# Mutating an antibody against a bacterial response regulator domain

The target, a bacterial response regulatory domain-containing protein: MGQKILMIDDEPDFTELISTLLQFHQFSVDAYNDPKEIVEKINQENYDLVICDLMMDGIDGFEICQRFRKMERYKDTPFIVLSGKTLTDEERKLLLELKVHFVPKPFEPNKLVEKVRKLLVKS

The starting antibody Fv: VH: QVQLQESGPGLVKPSETLSLTCTVSGGSVSIQYWSWIRQPPGKGLEWIGYIYLLGRTYYNPSLKSRVTISVDTAKNQFSLNLNSVTAADTAVYYCARILLFLSSARHYTVSLDVWGQGTPVTVSS VL: DIVMTQSPLSLPVTPGEPASMSCRSSQSPLDSDGENYVDWYLQKPGQSPQLLIYLTSERYSGVSDRFSGSGSGTNFTLKISRVEAEDVGVYYCMQFFNKTVTFGPGTKVDIK

This is the structural model for those sequences.
């Protein structure tokens, strides 16, 4: 049992794959496929790292990151945002300001797991 | 380095079950993705199926009713069973490792990066 | 079901010269969110296949920079900038979609 990770992505096959790999590396993972379900859950748990898809139905990942950064307990929590979207210069500046790590798709799942491990070593 | 080696009988009688094993060295079978591919004499490559995390399997629809792929974590092997074989199943059989990529939007894709040497199988009376 | 076609099926080459071959997928890019990816494999005589190019244009580890892949939509190309004798064999393209792997019929490359 290790640090707790929140994962938000609307593709169930993706969340199942990444959760399985992270659990193999001794992380605990809560995965949600509907971003609307997150609002209630984030007040009930304390996460050490968040992985969030940028493009989801109903809400974009920037908005989710901004909501988390407004909460004092998540102001310094590592955030990883996944996207196949080409970012504008304004979006790149926003990610830097929010202290968010960007991972472009396509990516190999093990490289995402390596990034998670590196970000959590410092804690 | 991951290395793969197929093993099994080279001759199988019609209507019987073809059973092949792939031995994995230089890595663990339990945290990777594995596939079987075959090549009939003088012909191209035909994908048979793959086994994916926690024992999920996906098979070529043309073979799905006859094929089973499984993993033995204790022996660090994965296996192919093909039931009710005919002469059309005569081929060289390859095992391979899958690289998986999470691609744009809601899809993933795969590549076959490490291949075994192949094992010829003849189906004949 | 995806159909992959390759052209030409037979490609005689001269060492030192460039070579090019193509692969076409029946898979609409609209069904794959605008993204189709193709792999290229080389099977040398008497050997198992080996991965050359993945994700359409990425060279696999240890593959010579004489090989390059390109394409989008339904049309994909493999190029060899300078053919060497060791490049002889059958080149297969492959696409993965909806949990299914489909290989093309192959382009057989031989020295003239």
């Amino acid at each position: 049992m290790g640090q707790k990770i929140l994962m938000i992505d609307d593709e169930p096959d993706f969340t199942e794959l990444i959760s399985t790999l992270l659990q193999f590396h001794q992380f605990s993972v809560d995965a949600y496929n509907d971003p609307k379900e997150i609002v209630e859950k984030i007040n009930q748990e304390n996460y050490d790292l968040v992985i969030c898809d940028l493009m989801m139905d109903g809400i974009d990942g920037f908005e989710i990151c901004q909501r988390f950064r407004k909460m004092e307990r998540y102001k310094d929590t590592p955030f990883i945002v996944l996207s196949g979207k080409t970012l504008t210069d304004e979006e790149r500046k926003l990610l830097l300001e929010l202290k968010v790590h960007f991972v472009p798709k396509p990516f190999e799942p093990n490289k995402l797991v390596e990034k998670v491990r590196k970000l959590l070593v410092k804690s | 380095q991951v290395q793969l080696q197929e093993s099994g009988p080279g001759l199988v009688k019609p209507s019987e079950t073809l059973s092949l094993t792939c031995t994995v060295s230089g890595g663990s079978v339990s945290i990777q993705y594995w596939s079987w591919i075959r090549q009939p004499p003088g012909k191209g490559l035909e994908w048979i199926g793959y086994i994916y995390l926690l024992g999920r399997t996906y098979y070529n629809p043309s073979l799905k009713s006859r094929v089973t792929i499984s993993v033995d974590t204790a022996k660090n092997q994965f296996s192919l069973n093909l039931n009710s074989v005919t002469a059309a199943d005569t081929a060289v059989y390859y095992c391979a490792r899958i690289l998986l990529f999470l691609s744009s939007a809601r899809h993933y894709t795969v590549s076959l990066d490490v291949w075994g040497q192949g094992t010829p199988v003849t189906v004949s009376s | 079901d995806i159909v992959m076609t390759q052209s030409p099926l037979s490609l005689p080459v001269t060492p030192g010269e460039p070579a090019s071959m193509s692969c076409r997928s029946s898979q609409s890019p609209l069904d794959s969110d605008g993204e189709n990816y193709v792999d290229w494999y080389l099977q040398k005589p008497g050997q198992s296949p080996q991965l050359l190019i993945y994700l359409t244009s990425e060279r696999y580890s240890g593959v010579s920079d004489r090989f390059s892949g390109s394409g989008s939509g339904t049309n994909f190309t493999l190029k060899i900038s300078r053919v060497e004798a060791e490049d002889v064999g059958v080149y297969y393209c492959m696409q993965f979609f909806n949990k299914t792997v489909t290989f093309g019929p192959g382009t057989k490359v031989d020295i003239k």

Residues are numbered sequentially along each chain, not by an antibody scheme. All structures and binding outcomes here were computed, not measured.

The starting antibody covered a helical face of the target, including Asp13, Phe14, Leu17, Thr20 and Phe24, and the neighboring stretch from Lys105 to Pro109. The heavy chain made most of the contacts, chiefly through CDR-H3. Each design was built on and compared with the best so far, called the template.

## Heavy-chain L102E + S103N

Heavy-chain Leu102 lay against target Phe14, Leu17, Ile18, Phe107 and Pro109, and formed a backbone hydrogen bond with Phe107. Ser103 only grazed target Lys105 and Pro106. Modeling suggested that L102E + S103N loosened binding.

No reliable pose emerged. Burying a carboxylate among hydrophobic residues was a plausible cause, although the two mutations were not separated.

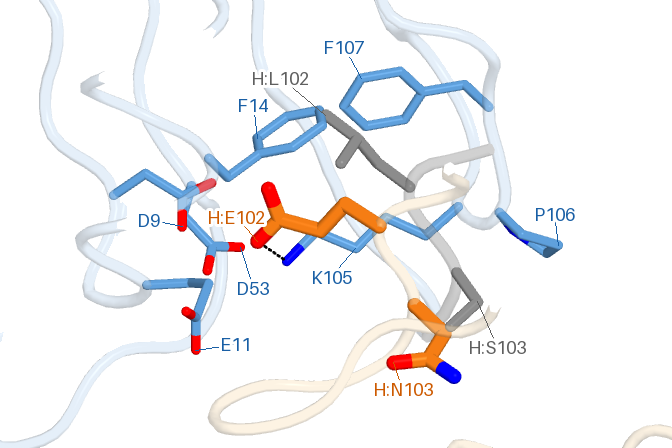
Heavy-chain L102E + S103N near target Phe14, Lys105, Pro106 and Phe107, with old side chains gray, new ones orange and target residues blue. Each close-up shows one of several predicted models, with close polar atoms joined by dashes; a bond that most other predictions lack is treated as absent in the text.

## Heavy-chain S103Q

Heavy-chain Ser103, at the edge of target Lys105 and Pro106, became glutamine. S103Q was likely a large improvement, and this design became the template.

Gln103 still barely reached those residues, but the pose shifted. Heavy-chain Ile31 and Tyr33 gained hydrogen bonds to target Asn110, and Phe101 met target Pro106. Heavy-chain contacts from Ile31, Tyr33 and Leu53 to the target helix were lost. The benefit seemed to come from reseating the antibody.

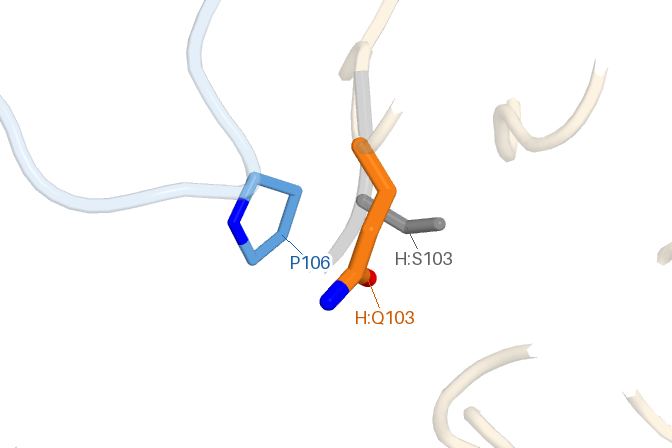
Heavy-chain S103Q beside target Pro106.

## Heavy-chain Y52L + Q103S

Heavy-chain Tyr52 had no stable target contact, and Gln103 brushed target Lys105 and Pro106. With Y52L + Q103S, the antibody was predicted to grip far worse.

Leu52 touched target Asp13, and several starting contacts returned, but the Asn110 hydrogen bonds and the Phe101 contact with target Pro106 disappeared. This fitted a role for Gln103 in setting the pose, though Y52L may also have hurt.

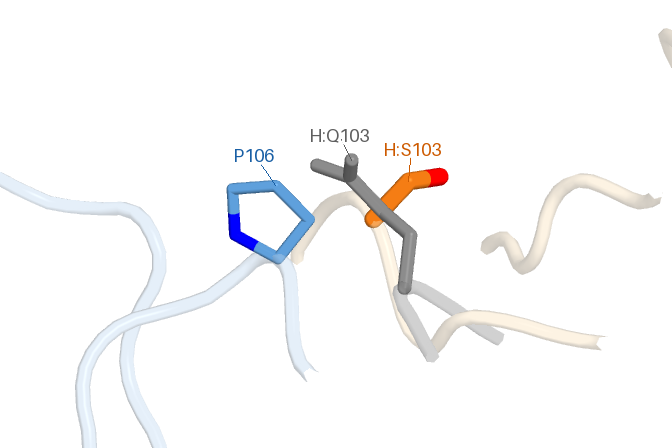
Heavy-chain Q103S beside target Pro106.

## Heavy-chain I31D

Heavy-chain Ile31 hydrogen-bonded to target Asn110 through its backbone. The modeled complex indicated weaker binding with I31D.

Asp31 kept that bond, so the contacts did not explain the loss. A charge near the interface may have been costly to desolvate.

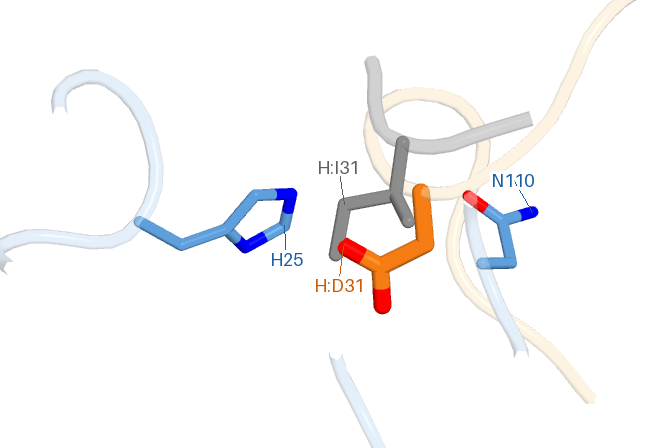
Heavy-chain I31D near target His25 and Asn110.

## Heavy-chain F101I + L102M

Heavy-chain Phe101 rested on target Pro106 and Glu108, while Leu102 held target Phe107 and Pro109. F101I + L102M was likely a major setback.

The complex could not be placed with confidence. Both replacements were hydrophobic, so shape may have mattered: isoleucine branches close to the backbone, and methionine is longer and more flexible than leucine.

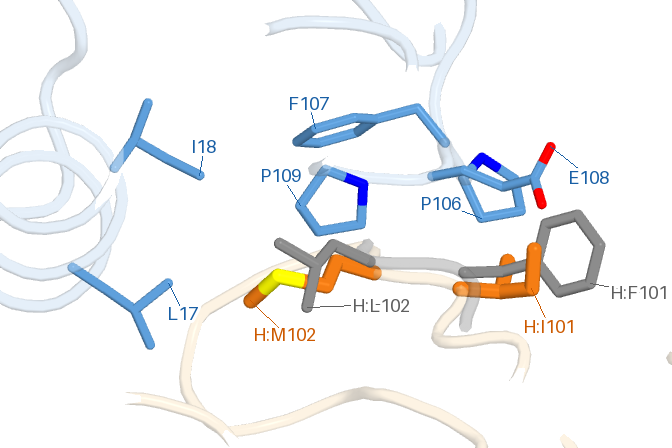
Heavy-chain F101I + L102M near target Leu17, Ile18 and Pro106 through Pro109.

## Heavy-chain F101Q + A105S

Heavy-chain Phe101 contacted target Pro106 and Glu108, and Ala105 sat against target Asp13 and Phe14. With F101Q + A105S, the predicted grip was much poorer.

Again there was no dependable pose. Both mutations put polar groups at packing positions, and either could have been responsible.

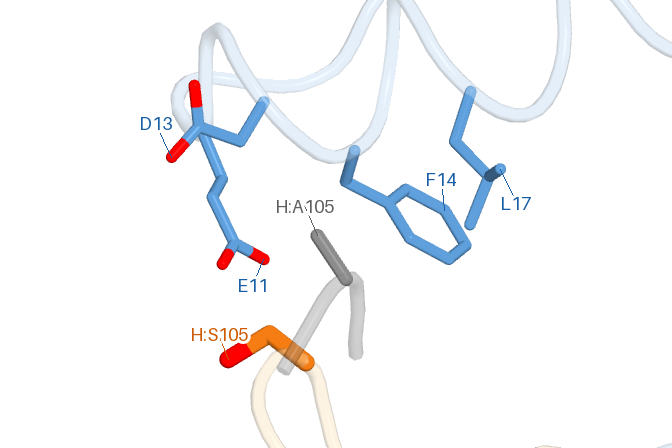
Heavy-chain A105S, overlaid on the earlier design's pose, near target Glu11, Asp13, Phe14 and Leu17.

## Light-chain F96V

Light-chain Phe96, in CDR-L3, made no lasting contact with the target. The model suggested that F96V tightened binding, and it joined S103Q in the template.

Val96 made no steady contact either, leaving the gain unexplained. A smaller side chain might have let neighboring loops settle differently.

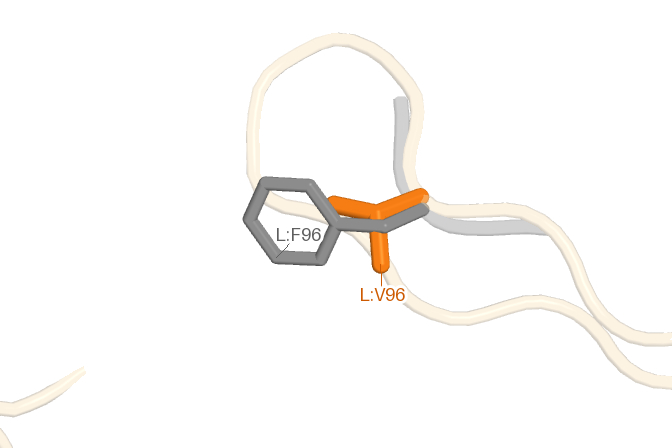
Light-chain F96V, with no target residue close enough to be drawn.

## Heavy-chain F101Y + L102W

In this template, heavy-chain Phe101 touched target Glu108, and Leu102 lay on target Phe107 and Pro109. F101Y + L102W was expected to be a large step backward.

Tyr101 retained Glu108. Trp102 kept the Phe107 contact and backbone bond and reached target Asp13, Phe14 and Leu17, but left Pro109. Heavy-chain Leu54 also lost target Thr20. The added bulk may have disturbed the fit despite touching more of the target.

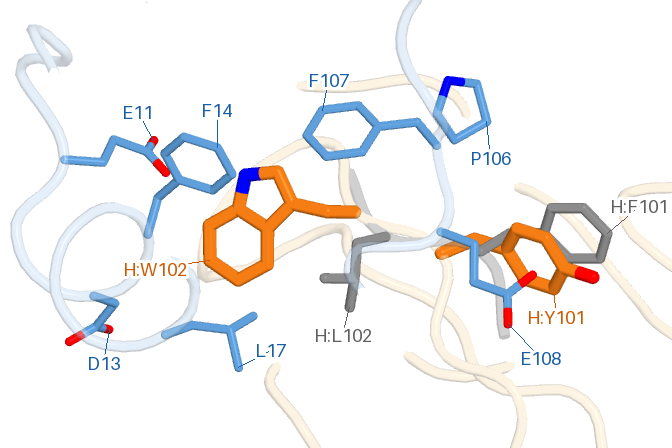
Heavy-chain F101Y + L102W near target Asp13, Phe14, Leu17, Phe107 and Glu108.

## Heavy-chain L100D

Heavy-chain Leu100 packed against target Pro109. With L100D, the antibody held the target far less well in the prediction.

This mutation alone left no credible pose. Aspartate probably removed a hydrophobic partner for the proline ring while bringing negative charge near target Glu108.

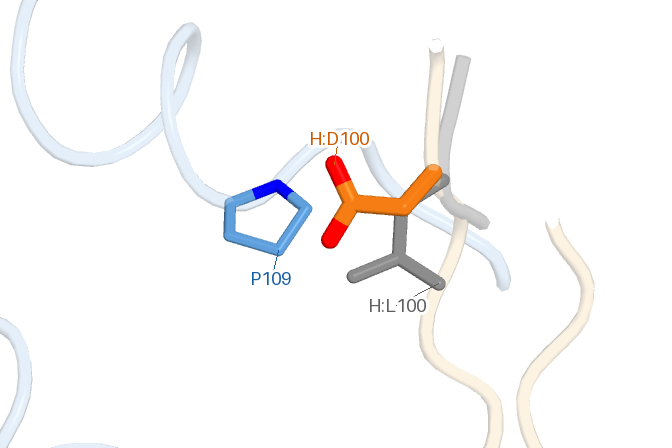
Heavy-chain L100D beside target Pro109.

## Heavy-chain Y33A

Heavy-chain Tyr33 both leaned on target Asn110 and hydrogen-bonded to it. The computed complex pointed to looser binding with Y33A.

Ala33 had no persistent target contact, presumably because a methyl group could neither span the gap nor form the bond.

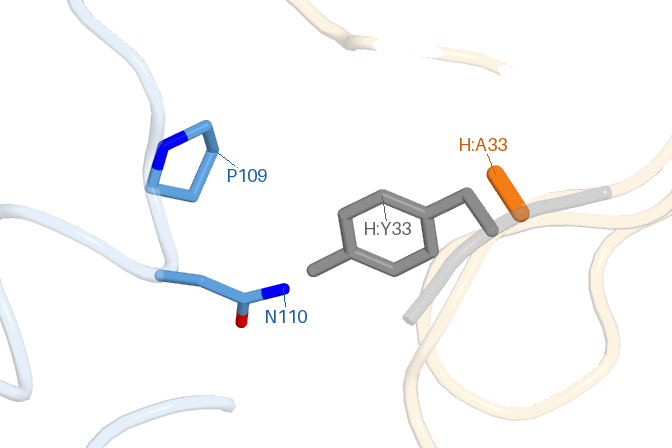
Heavy-chain Y33A near target Pro109 and Asn110.

## Heavy-chain L54F + F101L

Heavy-chain Leu54 touched target Thr20 and Phe24, and Phe101 touched target Glu108. L54F + F101L was likely an improvement, and both mutations entered the template.

Phe54 spread across target Leu17, Thr20, Leu21 and Phe24, a largely nonpolar helical patch suited to an aromatic ring. Leu101 fitted along target Pro106, Phe107 and Glu108. Heavy-chain Leu99 gained Glu108, while Tyr33 stopped packing on target Asn110. Both mutated positions broadened their contacts, so neither could take sole credit.

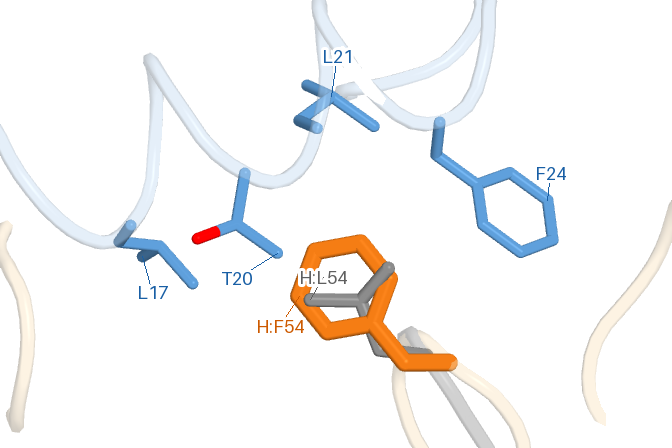
Heavy-chain L54F against target Leu17, Thr20, Leu21 and Phe24.

## Heavy-chain L100P + A105T

Heavy-chain Leu100 covered target Pro109, and Ala105 abutted target Asp13. With L100P + A105T, the modeled grip was far weaker.

No convincing pose was found. Proline may have distorted the CDR-H3 backbone, or threonine may have crowded the target helix.

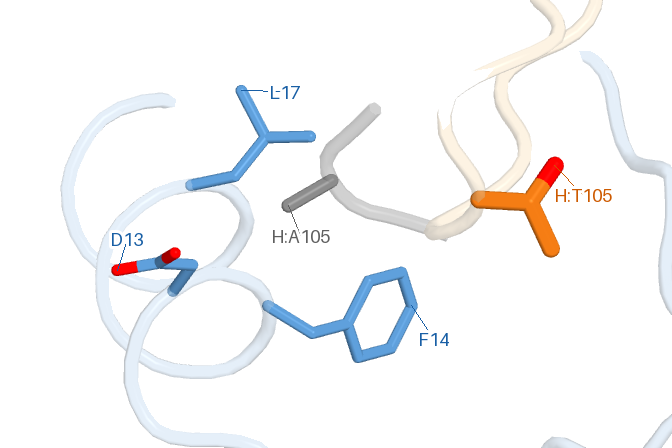
Heavy-chain A105T, overlaid on the earlier design's pose, near target Asp13, Phe14 and Leu17.

## Heavy-chain S104K

Heavy-chain Ser104 made only glancing contact with target Phe14 and Leu17. Modeling suggested that S104K greatly loosened binding.

Lys104 lay against target Glu11, but no salt bridge appeared despite their opposite charges. A long, charged side chain may have fitted poorly beside the hydrophobic patch.

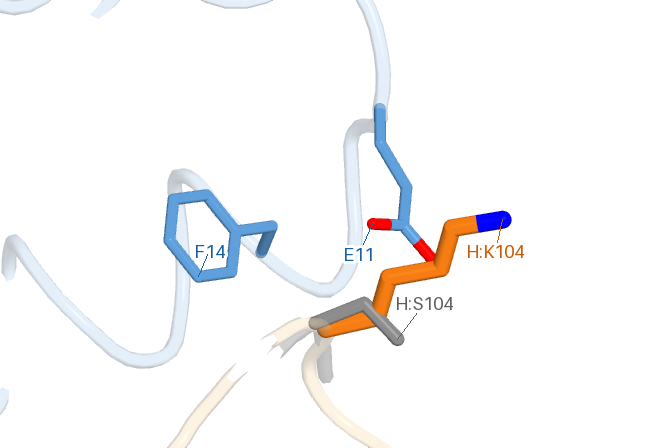
Heavy-chain S104K near target Glu11 and Phe14.

## Heavy-chain L101M

Heavy-chain Leu101 ran along target Pro106, Phe107 and Glu108. L101M was likely a wash, so the template kept leucine.

Met101 touched the same residues, suggesting that either nonpolar side chain could fill this space.

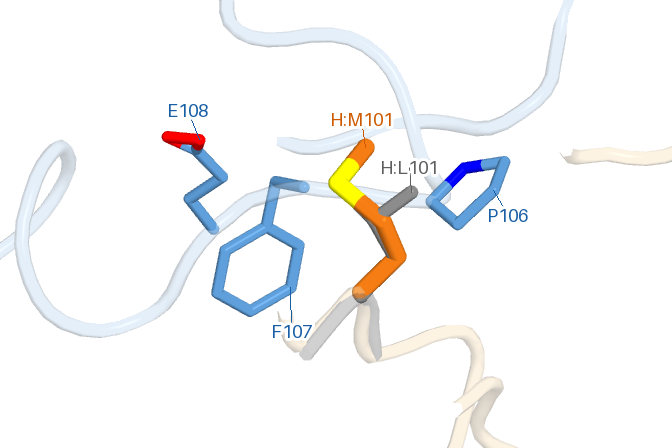
Heavy-chain L101M beside target Pro106, Phe107 and Glu108.

## The final design

The best design carried heavy-chain L54F + F101L + S103Q and light-chain F96V. Its interface was modeled with confidence, and it was predicted to bind far better than the starting antibody.

Its sequence: VH: QVQLQESGPGLVKPSETLSLTCTVSGGSVSIQYWSWIRQPPGKGLEWIGYIYLFGRTYYNPSLKSRVTISVDTAKNQFSLNLNSVTAADTAVYYCARILLLLQSARHYTVSLDVWGQGTPVTVSS VL: DIVMTQSPLSLPVTPGEPASMSCRSSQSPLDSDGENYVDWYLQKPGQSPQLLIYLTSERYSGVSDRFSGSGSGTNFTLKISRVEAEDVGVYYCMQVFNKTVTFGPGTKVDIK

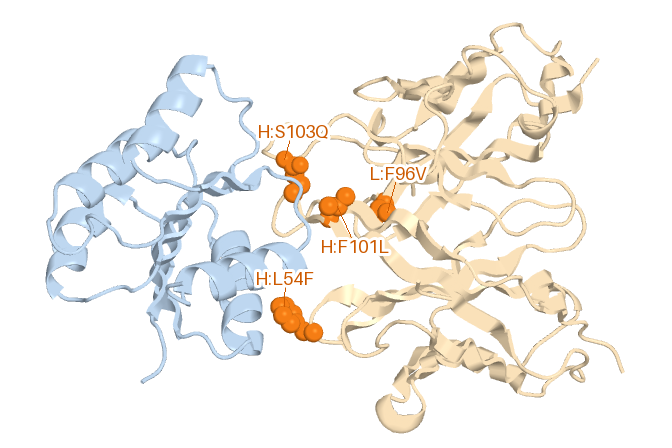
The final complex, with the target pale blue, the antibody pale orange and side chains that differ from the start as orange spheres.

## What this target wants

The predictions favored nonpolar CDR-H3 side chains along target Pro106 to Pro109. On the heavy chain, that meant leucine at 100, leucine or methionine at 101, and leucine at 102, whose backbone bonded to target Phe107. Light-chain Tyr37 and Leu55 also covered target Pro106.

Elsewhere on the heavy chain, the models favored Phe54, introduced with Leu101, on the target's helical patch, Ile31 and Tyr33 near target Asn110, and small residues at 104 and 105. Heavy-chain Gln103 and light-chain Val96 appeared to help indirectly.

The predictions argued against aspartate at heavy-chain 31 or 100, lysine at 104 and alanine at 33. Every design replacing Leu102 or Ala105 also fared worse, though each carried a second mutation.